# Reading a minibinder interface on dihydrofolate reductase

The starting design is a 90-residue helical minibinder that lays its first helix against dihydrofolate reductase from Ignavibacteriota. The structures and outcomes here are all predictions, with no measured affinities behind them.

Target sequence: MQKIIVAAVAQNGVIGNKGVMPWHSSEDFKYFKSLTLGNPVIMGRKTLESLGRPLKGRLNVVISRHMKSESPEVKVFSSLPEAYDYCENEAKAEKVFVIGGGQLYNEAIETADEMSISRMKFIAEGDVFFPPFDPSEWESEVKAEYDDFQVIWYKRK

Starting binder: DDDELLMIKVMNRMLIIVEDESDDDEDEEVKKALEFFEEALKEWLKNKSKNNIEDLKEFAKEKADESDEKAIKYVDEFIEVLKEVLKKAQ

Predicted complex (target, then binder):
């Protein structure tokens, strides 16, 4: 099973401010939807709260020790390894997407096979940052160019 | 800025609602609807009567004409999102 990080990151590394992504982009969300549709998406509880609803057409997997699942669309696990095991062995997923937030990215980057980074062309004020990583450990390619961001695809060497 | 953060929160949720429920061939209609809600919210925030959400709802329903069919469909959800975001801001 391929483990893929998906993130939108400002030029200064910001990914969040006060529990929300501090910008909005229809083009980035369309890219995100086209990339993740039909596959499991793994997120922290605060990210689900920020979205306001489960993402349609995707198995929503939430990492939380205290949240209870009340919906067939949402599966809850206490850890990322348990979520990966479920996605691979029960859901039979060929790929899974980790979509945030910052604490989950910090853990997921250690074992991720690939990353899709929407690198925004602006600086944002925020209190959550994408984890630092060594670019020499990754092959990279600019996959798409938009007015306000580039999509950079990373593959672990 | 509290008003800017409110705008971002509401628009991020509206983006998810409208984009997730739309087909790929509706790109222009989706874009127009999101621009409509952004402008409506911006005008409401400039108004000193910000607490009158029902006036915003009525205004949005009257201003969404036949060419804004996608916006008309989501006016009620727009108002509920705004109420939720305002409630959590307290």
């Amino acid at each position: 099973m391929q483990k893929i990080i998906v993130a939108a990151v400002a030029q200064n590394g910001v990914i969040g401010n006060k529990g929300v992504m501090p910008w909005h982009s229809s083009e980035d969300f369309k890219y995100f939807k086209s990339l993740t549709l039909g596959n499991p998406v793994i997120m922290g509880r605060k990210t689900l709260e920020s979205l306001g609803r489960p993402l349609k057409g995707r198995l929503n997997v939430v990492i939380s020790r205290h949240m209870k699942s009340e919906s067939p669309e949402v599966k809850v696990f206490s850890s990322l390894p348990e979520a990966y095991d479920y996605c691979e062995n029960e859901a039979k997923a060929e790929k899974v997407f980790v979509i945030g937030g910052g604490q989950l990215y910090n853990e997921a980057i250690e074992t991720a096979d690939e990353m899709s980074i929407s690198r925004m062309k602006f600086i944002a004020e925020g209190d959550v940052f994408f984890p630092p990583f060594d670019p020499s450990e990754w092959e990279s390619e600019v996959k798409a160019e938009y007015d306000d961001f580039q999509v950079i695809w990373y593959k672990r060497k | 800025d509290d008003d800017e953060l409110l705008m971002i929160k509401v628009m991020n949720r509206m983006l998810i609602i409208v984009e997730d429920e739309s087909d790929d061939d509706e790109d222009e209609e989706v874009k127009k609807a999101l621009e409509f809600f952004e402008e409506a919210l911006k005008e409401w925030l400039k108004n000193k009567s910000k607490n009158n959400i029902e006036d915003l709802k009525e205004f949005a329903k009257e201003k969404a004409d036949e060419s804004d069919e996608k916006a008309i469909k989501y006016v009620d959800e727009f108002i509920e999102v705004l109420k939720e975001v305002l409630k959590k801001a307290q």

The front of helix 1 follows the target loop from K18 to S25. Its middle sits against target F29 and L51, and its acidic end meets target R53, K56 and R58. Below, target residues are labelled as such, and all others belong to the binder. Each mutant is compared with the parent sequence, meaning the best design up to that point.

## The middle of helix 1

The first mutant is I8E+N12I+L15F+E19L. In the parent, I8 rests on target P22 and W23, and N12 hydrogen-bonds to the backbone of target M21 and W23. L15 lies against target S25, S26 and F29, while E19 hydrogen-bonds to target S26. Predicted affinity is essentially unchanged, so the parent stays. E8 and I12 only graze the target and L19 gives up the hydrogen bonds, but F15 adds target H24. Gains and losses may be cancelling.

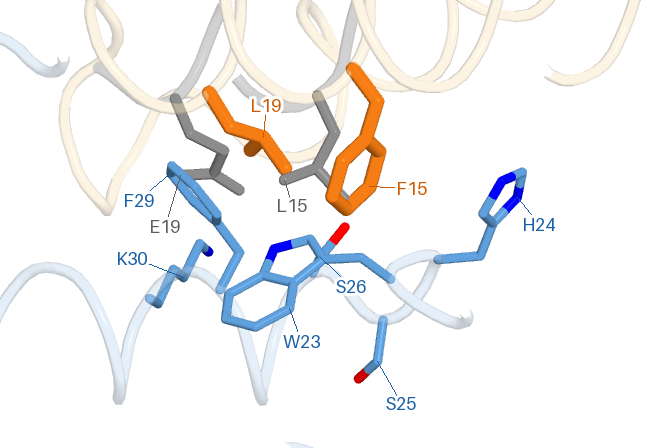
L15F and E19L near target H24, S25, S26 and F29, with old side chains in gray, new ones in orange and target residues in blue. Throughout, dashed lines are the polar contacts of just the one model drawn; the text goes by what most predictions agree on, which may be fewer bonds.

Next, L15I alone changes the leucine beside target S25, S26 and F29. It scores far above the parent and is carried forward. I15 keeps those neighbours and adds target H24, while R13 gains a hydrogen bond to the backbone of target L51. Since F15 also reaches target H24, that contact may not be the whole explanation. Isoleucine's shape probably seats the helix better.

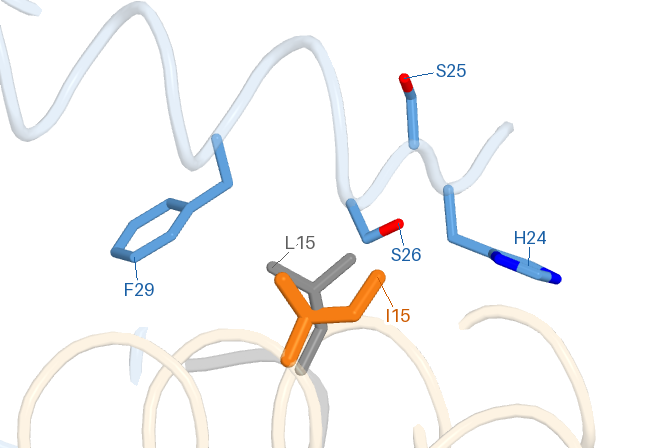
L15I with target H24, S25, S26 and F29.

I16M+D20N alters I16, which nestles against target F29, L51 and R53, and D20, which forms a salt bridge with target R58 and a hydrogen bond to the backbone of target K56. The predicted effect is negative. M16 keeps its neighbours and adds target L55, but N20 retains only a hydrogen bond to target R58. Losing the charge in such a basic patch is the likelier cost, though neither substitution is tested alone.

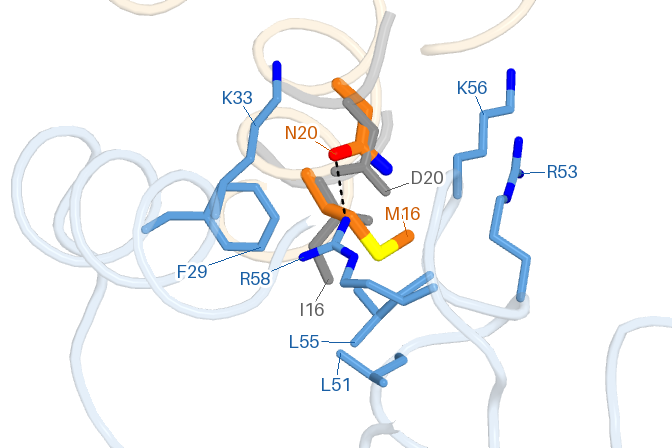
I16M and D20N among target F29, L51, R53, L55, K56 and R58.

R13F+I15Q+I16V+I17L replaces the arginine that bonds to the target L51 backbone, both isoleucines on target F29, and I17, which leans on target R53. This mutant is predicted to destabilize the complex severely. The model finds no reliable placement for it, so there are no new contacts to read. Removing a hydrogen-bond donor while making the hydrophobic centre smaller and more polar is plausibly too much at once.

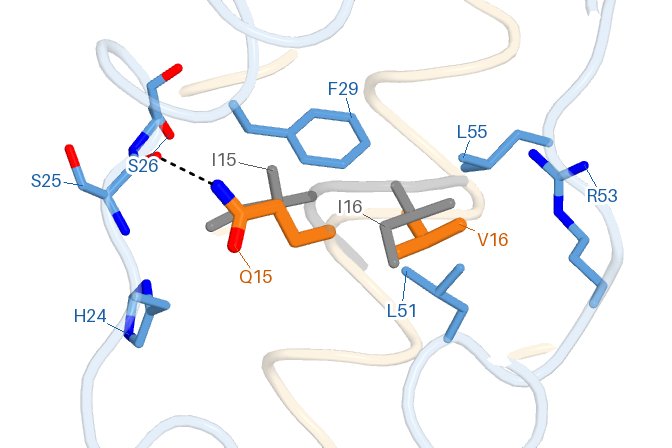
I15Q and I16V beside target H24, S26, F29 and L51.

## Charged positions along helix 1 and the following loop

M11D+R13S+D20W+D27E changes M11 on target H24, R13 at the target L51 backbone, and the aspartates paired with target R58 and K30. Predicted affinity falls steeply, and again the binding geometry is uncertain. Serine lacks arginine's reach and tryptophan cannot form a salt bridge, but the blame cannot be assigned to one substitution.

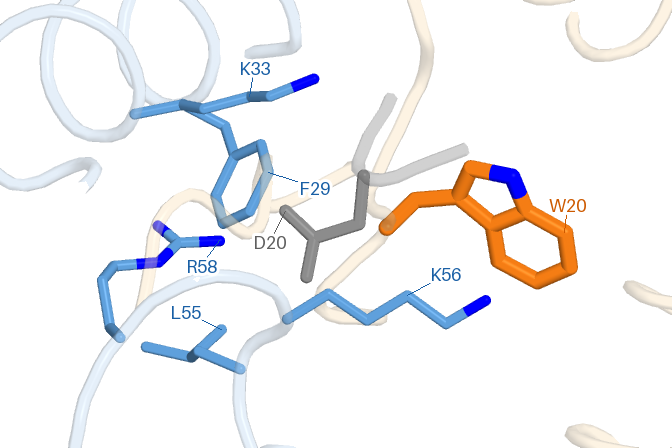
D20W, laid onto the parent's pose, near target F29, L55, K56 and R58.

E21D shortens the acid that pairs with target R53 and K56. The mutant scores level with the parent, which is retained. D21 makes the same salt bridges, presumably because these long, flexible partners can accommodate either acid.

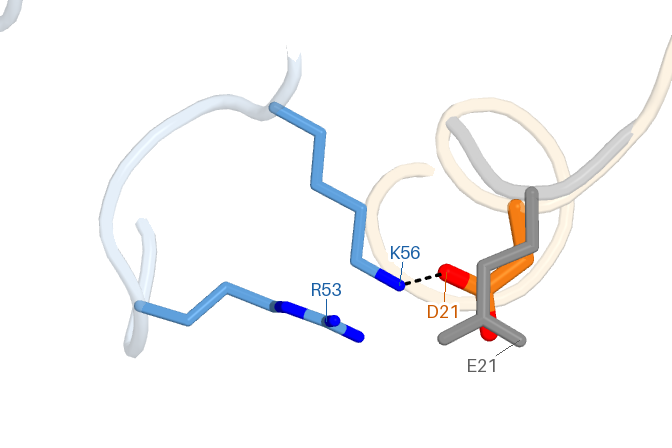
E21D with target R53 and K56.

In R13I+E19D, the outgoing arginine bonds to the target L51 backbone and touches target G52, while the glutamate lies against target F29. The predicted effect is strongly negative. D19 preserves the glutamate's contacts, whereas I13 merely brushes target S50 and L51. That points to the arginine, since isoleucine has no side-chain donor for a backbone carbonyl.

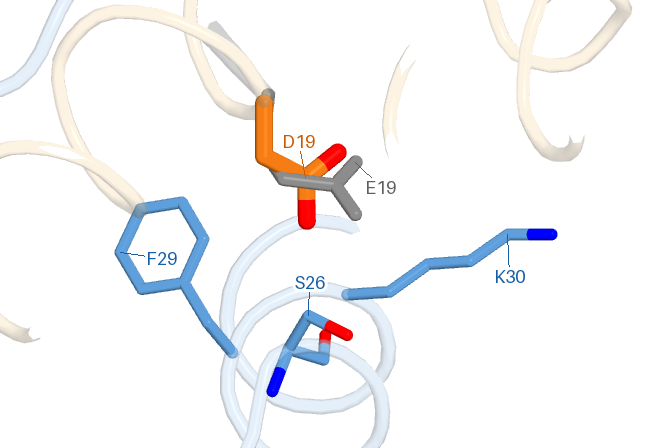
E19D beside target S26, F29 and K30.

## The face against target H24 to K30

I15V+D27Y+L34M+E77Q involves I15, which spans target H24, S25, S26 and F29, and D27, which pairs with target K30. L34 only skims target S26, and E77 has no lasting contact. This combination scores below the parent. V15 touches only target F29, Y27 loses the salt bridge, and R13 shifts its hydrogen bond to the backbone of target E49. Valine shares isoleucine's branching but may be too short here, although the other substitutions could contribute.

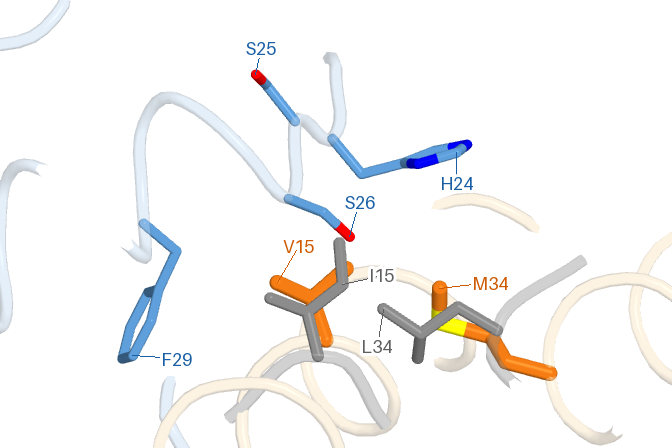
I15V and L34M with target H24, S25, S26 and F29.

I8V+E19F changes the isoleucine on target P22 and W23 and the glutamate beside target F29, whose backbone hydrogen-bonds to target K33. It is predicted to stabilize the complex, and both substitutions enter the parent sequence. V8 keeps the same neighbours, while F19 spreads across target S26, F29 and K30 and preserves the backbone bond. D23 also gains a salt bridge with target K33. The ring's broader coverage is the likely benefit, but the pair is not separated.

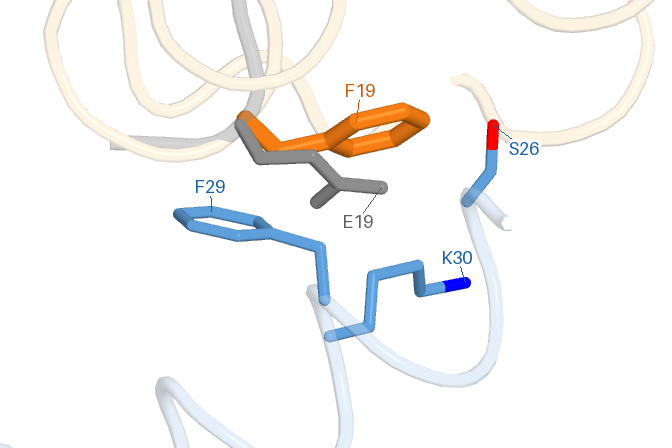
E19F against target S26, F29 and K30.

## The front of helix 1 and outlying positions

M11L+D68P swaps the methionine on target H24 and a loop aspartate with no steady target contact. Predicted affinity falls. L11 still touches target H24 and P68 stays clear of the target, but I15 loses target H24 and D20 loses target F29, with some gains elsewhere. The contacts give no clear cause. Leucine may nudge the helix, or proline may strain its loop.

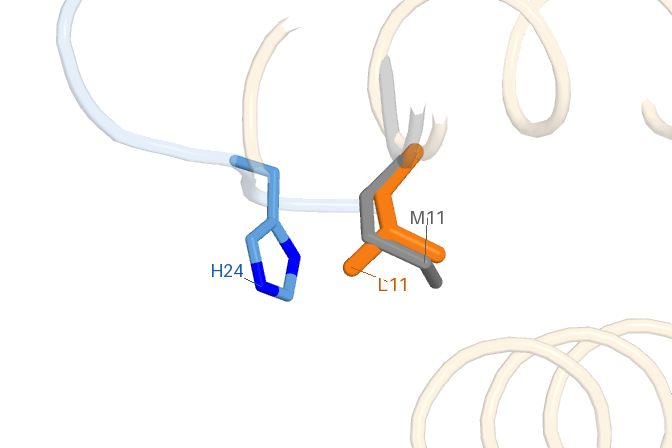
M11L next to target H24.

With L5F+N12H, the residues replaced are a leucine on target K18 and the asparagine that bonds to the target W23 backbone and touches target H24. The mutant is predicted to destabilize the complex. F5 adds target V20, but H12 simply rests against target M21 without the hydrogen bond. The small amide may suit this backbone better, though the first mutant loses that bond with no net penalty.

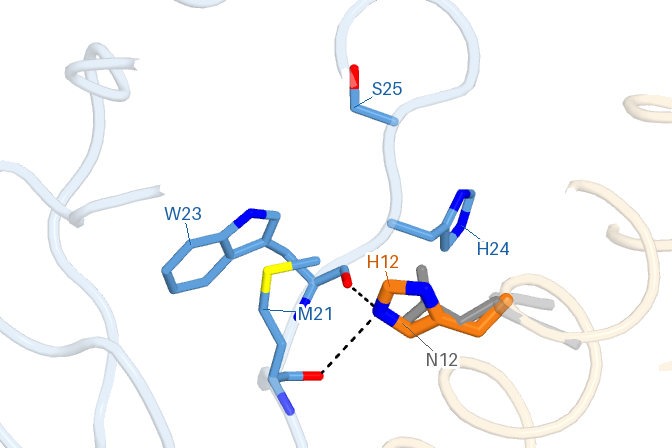
N12H near target M21, W23 and H24.

D2E+V8Y+D27S+V75I covers D2, which grazes target K18, V8 on target P22 and W23, D27 paired with target K30, and V75, away from the interface. Predicted affinity rises, and this becomes the parent. Y8 extends to target H24, and I16 and I17 settle against target R53. E2, S27 and I75 make no steady target contact. Tyrosine's larger surface is the most plausible contributor, although it is not isolated, and the position 27 salt bridge appears dispensable.

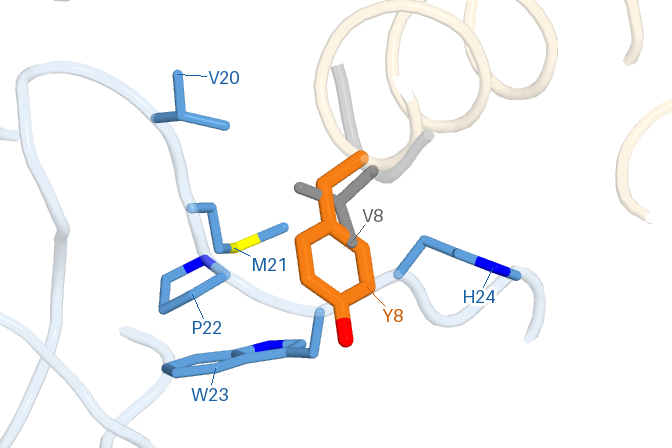
V8Y along target P22, W23 and H24.

L5K+Y8H+F19Q+E26R replaces L5 on target N17 and K18, Y8 along target P22 to H24, F19 across target S26, F29 and K30, and E26 beside target K30. The result scores below the parent. K5 makes only glancing contact and R26 makes none that lasts. H8 and Q19 hydrogen-bond to target H24 and the target S26 backbone respectively, but R13 loses its bonds to the target E49 and S50 backbone. The new polar contacts probably fail to repay those bonds and the lost hydrophobic surface.

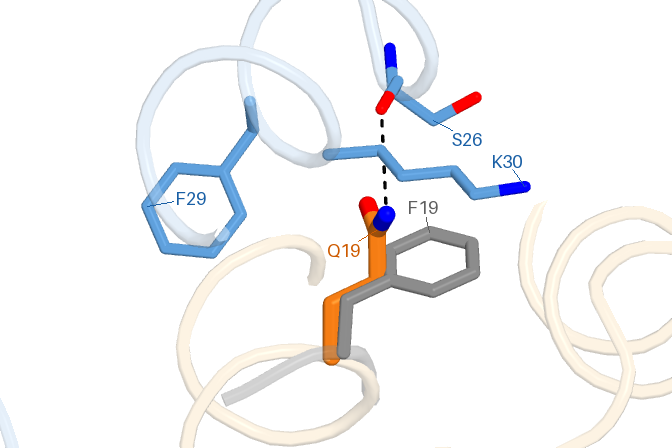
F19Q with target S26, F29 and K30.

D25Q neutralizes a loop residue that just reaches target K30. The predicted effect is negligible, and the parent stands. Q25 has no steady contact, suggesting that the aspartate contributes little.

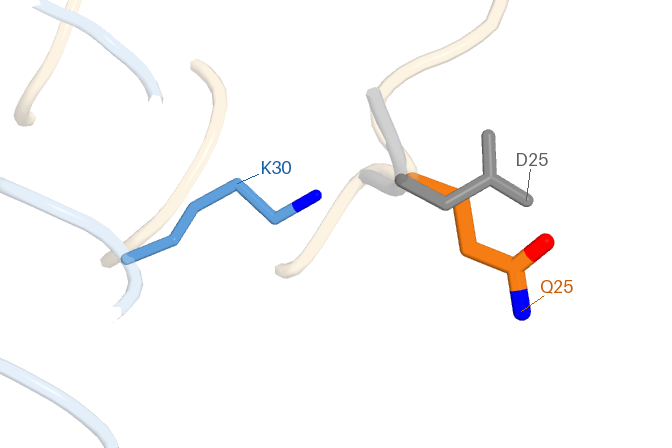
D25Q near target K30.

L34V+V81I changes residues in helices 2 and 4 that lightly touch target S26 and R53 respectively. Here the predicted effect is negative. V34 still skims target S26, I81 has no steady contact, and D23 loses its salt bridge with target K33. Such marginal positions may act through the binder's own packing, but the contacts do not settle it.

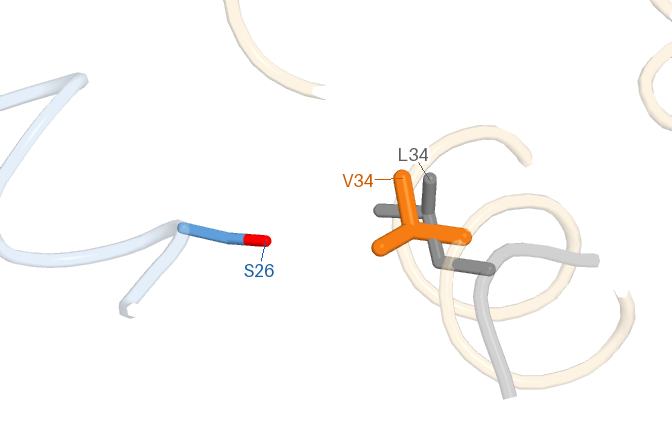
L34V near target S26.

## The whole interface

The best design carries D2E+I8Y+L15I+E19F+D27S+V75I relative to the start. Its predicted affinity is far above that of the starting design, and its interface is modelled with confidence.

Final binder: DEDELLMYKVMNRMIIIVFDESDDDESEEVKKALEFFEEALKEWLKNKSKNNIEDLKEFAKEKADESDEKAIKYIDEFIEVLKEVLKKAQ

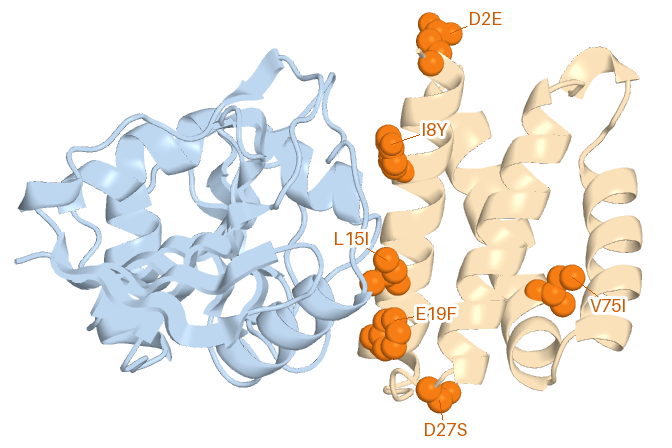
The final complex, with the target in pale blue, the binder in pale orange and side chains that differ from the start as orange spheres.

The predictions favor a helix with a hydrophobic centre against target F29. Isoleucine at position 15 has the clearest support, since that substitution alone gives a large predicted gain. I16 sits beside it, and aromatic rings at 8 and 19 extend the surface over target P22 to H24 and S26 to K30, though both arrive with other substitutions.

Around that centre, the favored designs keep M11 on target H24, N12 on the target M21 and W23 backbone, R13 donating to the backbone around target E49 to L51, and D20 paired with target R58. Either acid serves at 21, while the charges at 25 and 27 seem optional.

The predictions argue most against replacing R13, as every mutant that does so scores far lower, albeit always with other changes. They also caution against a smaller or polar residue at 15, losing the acid at 20, and trading the rings for polar side chains. Even conservative changes at the edge of the interface should not be assumed harmless.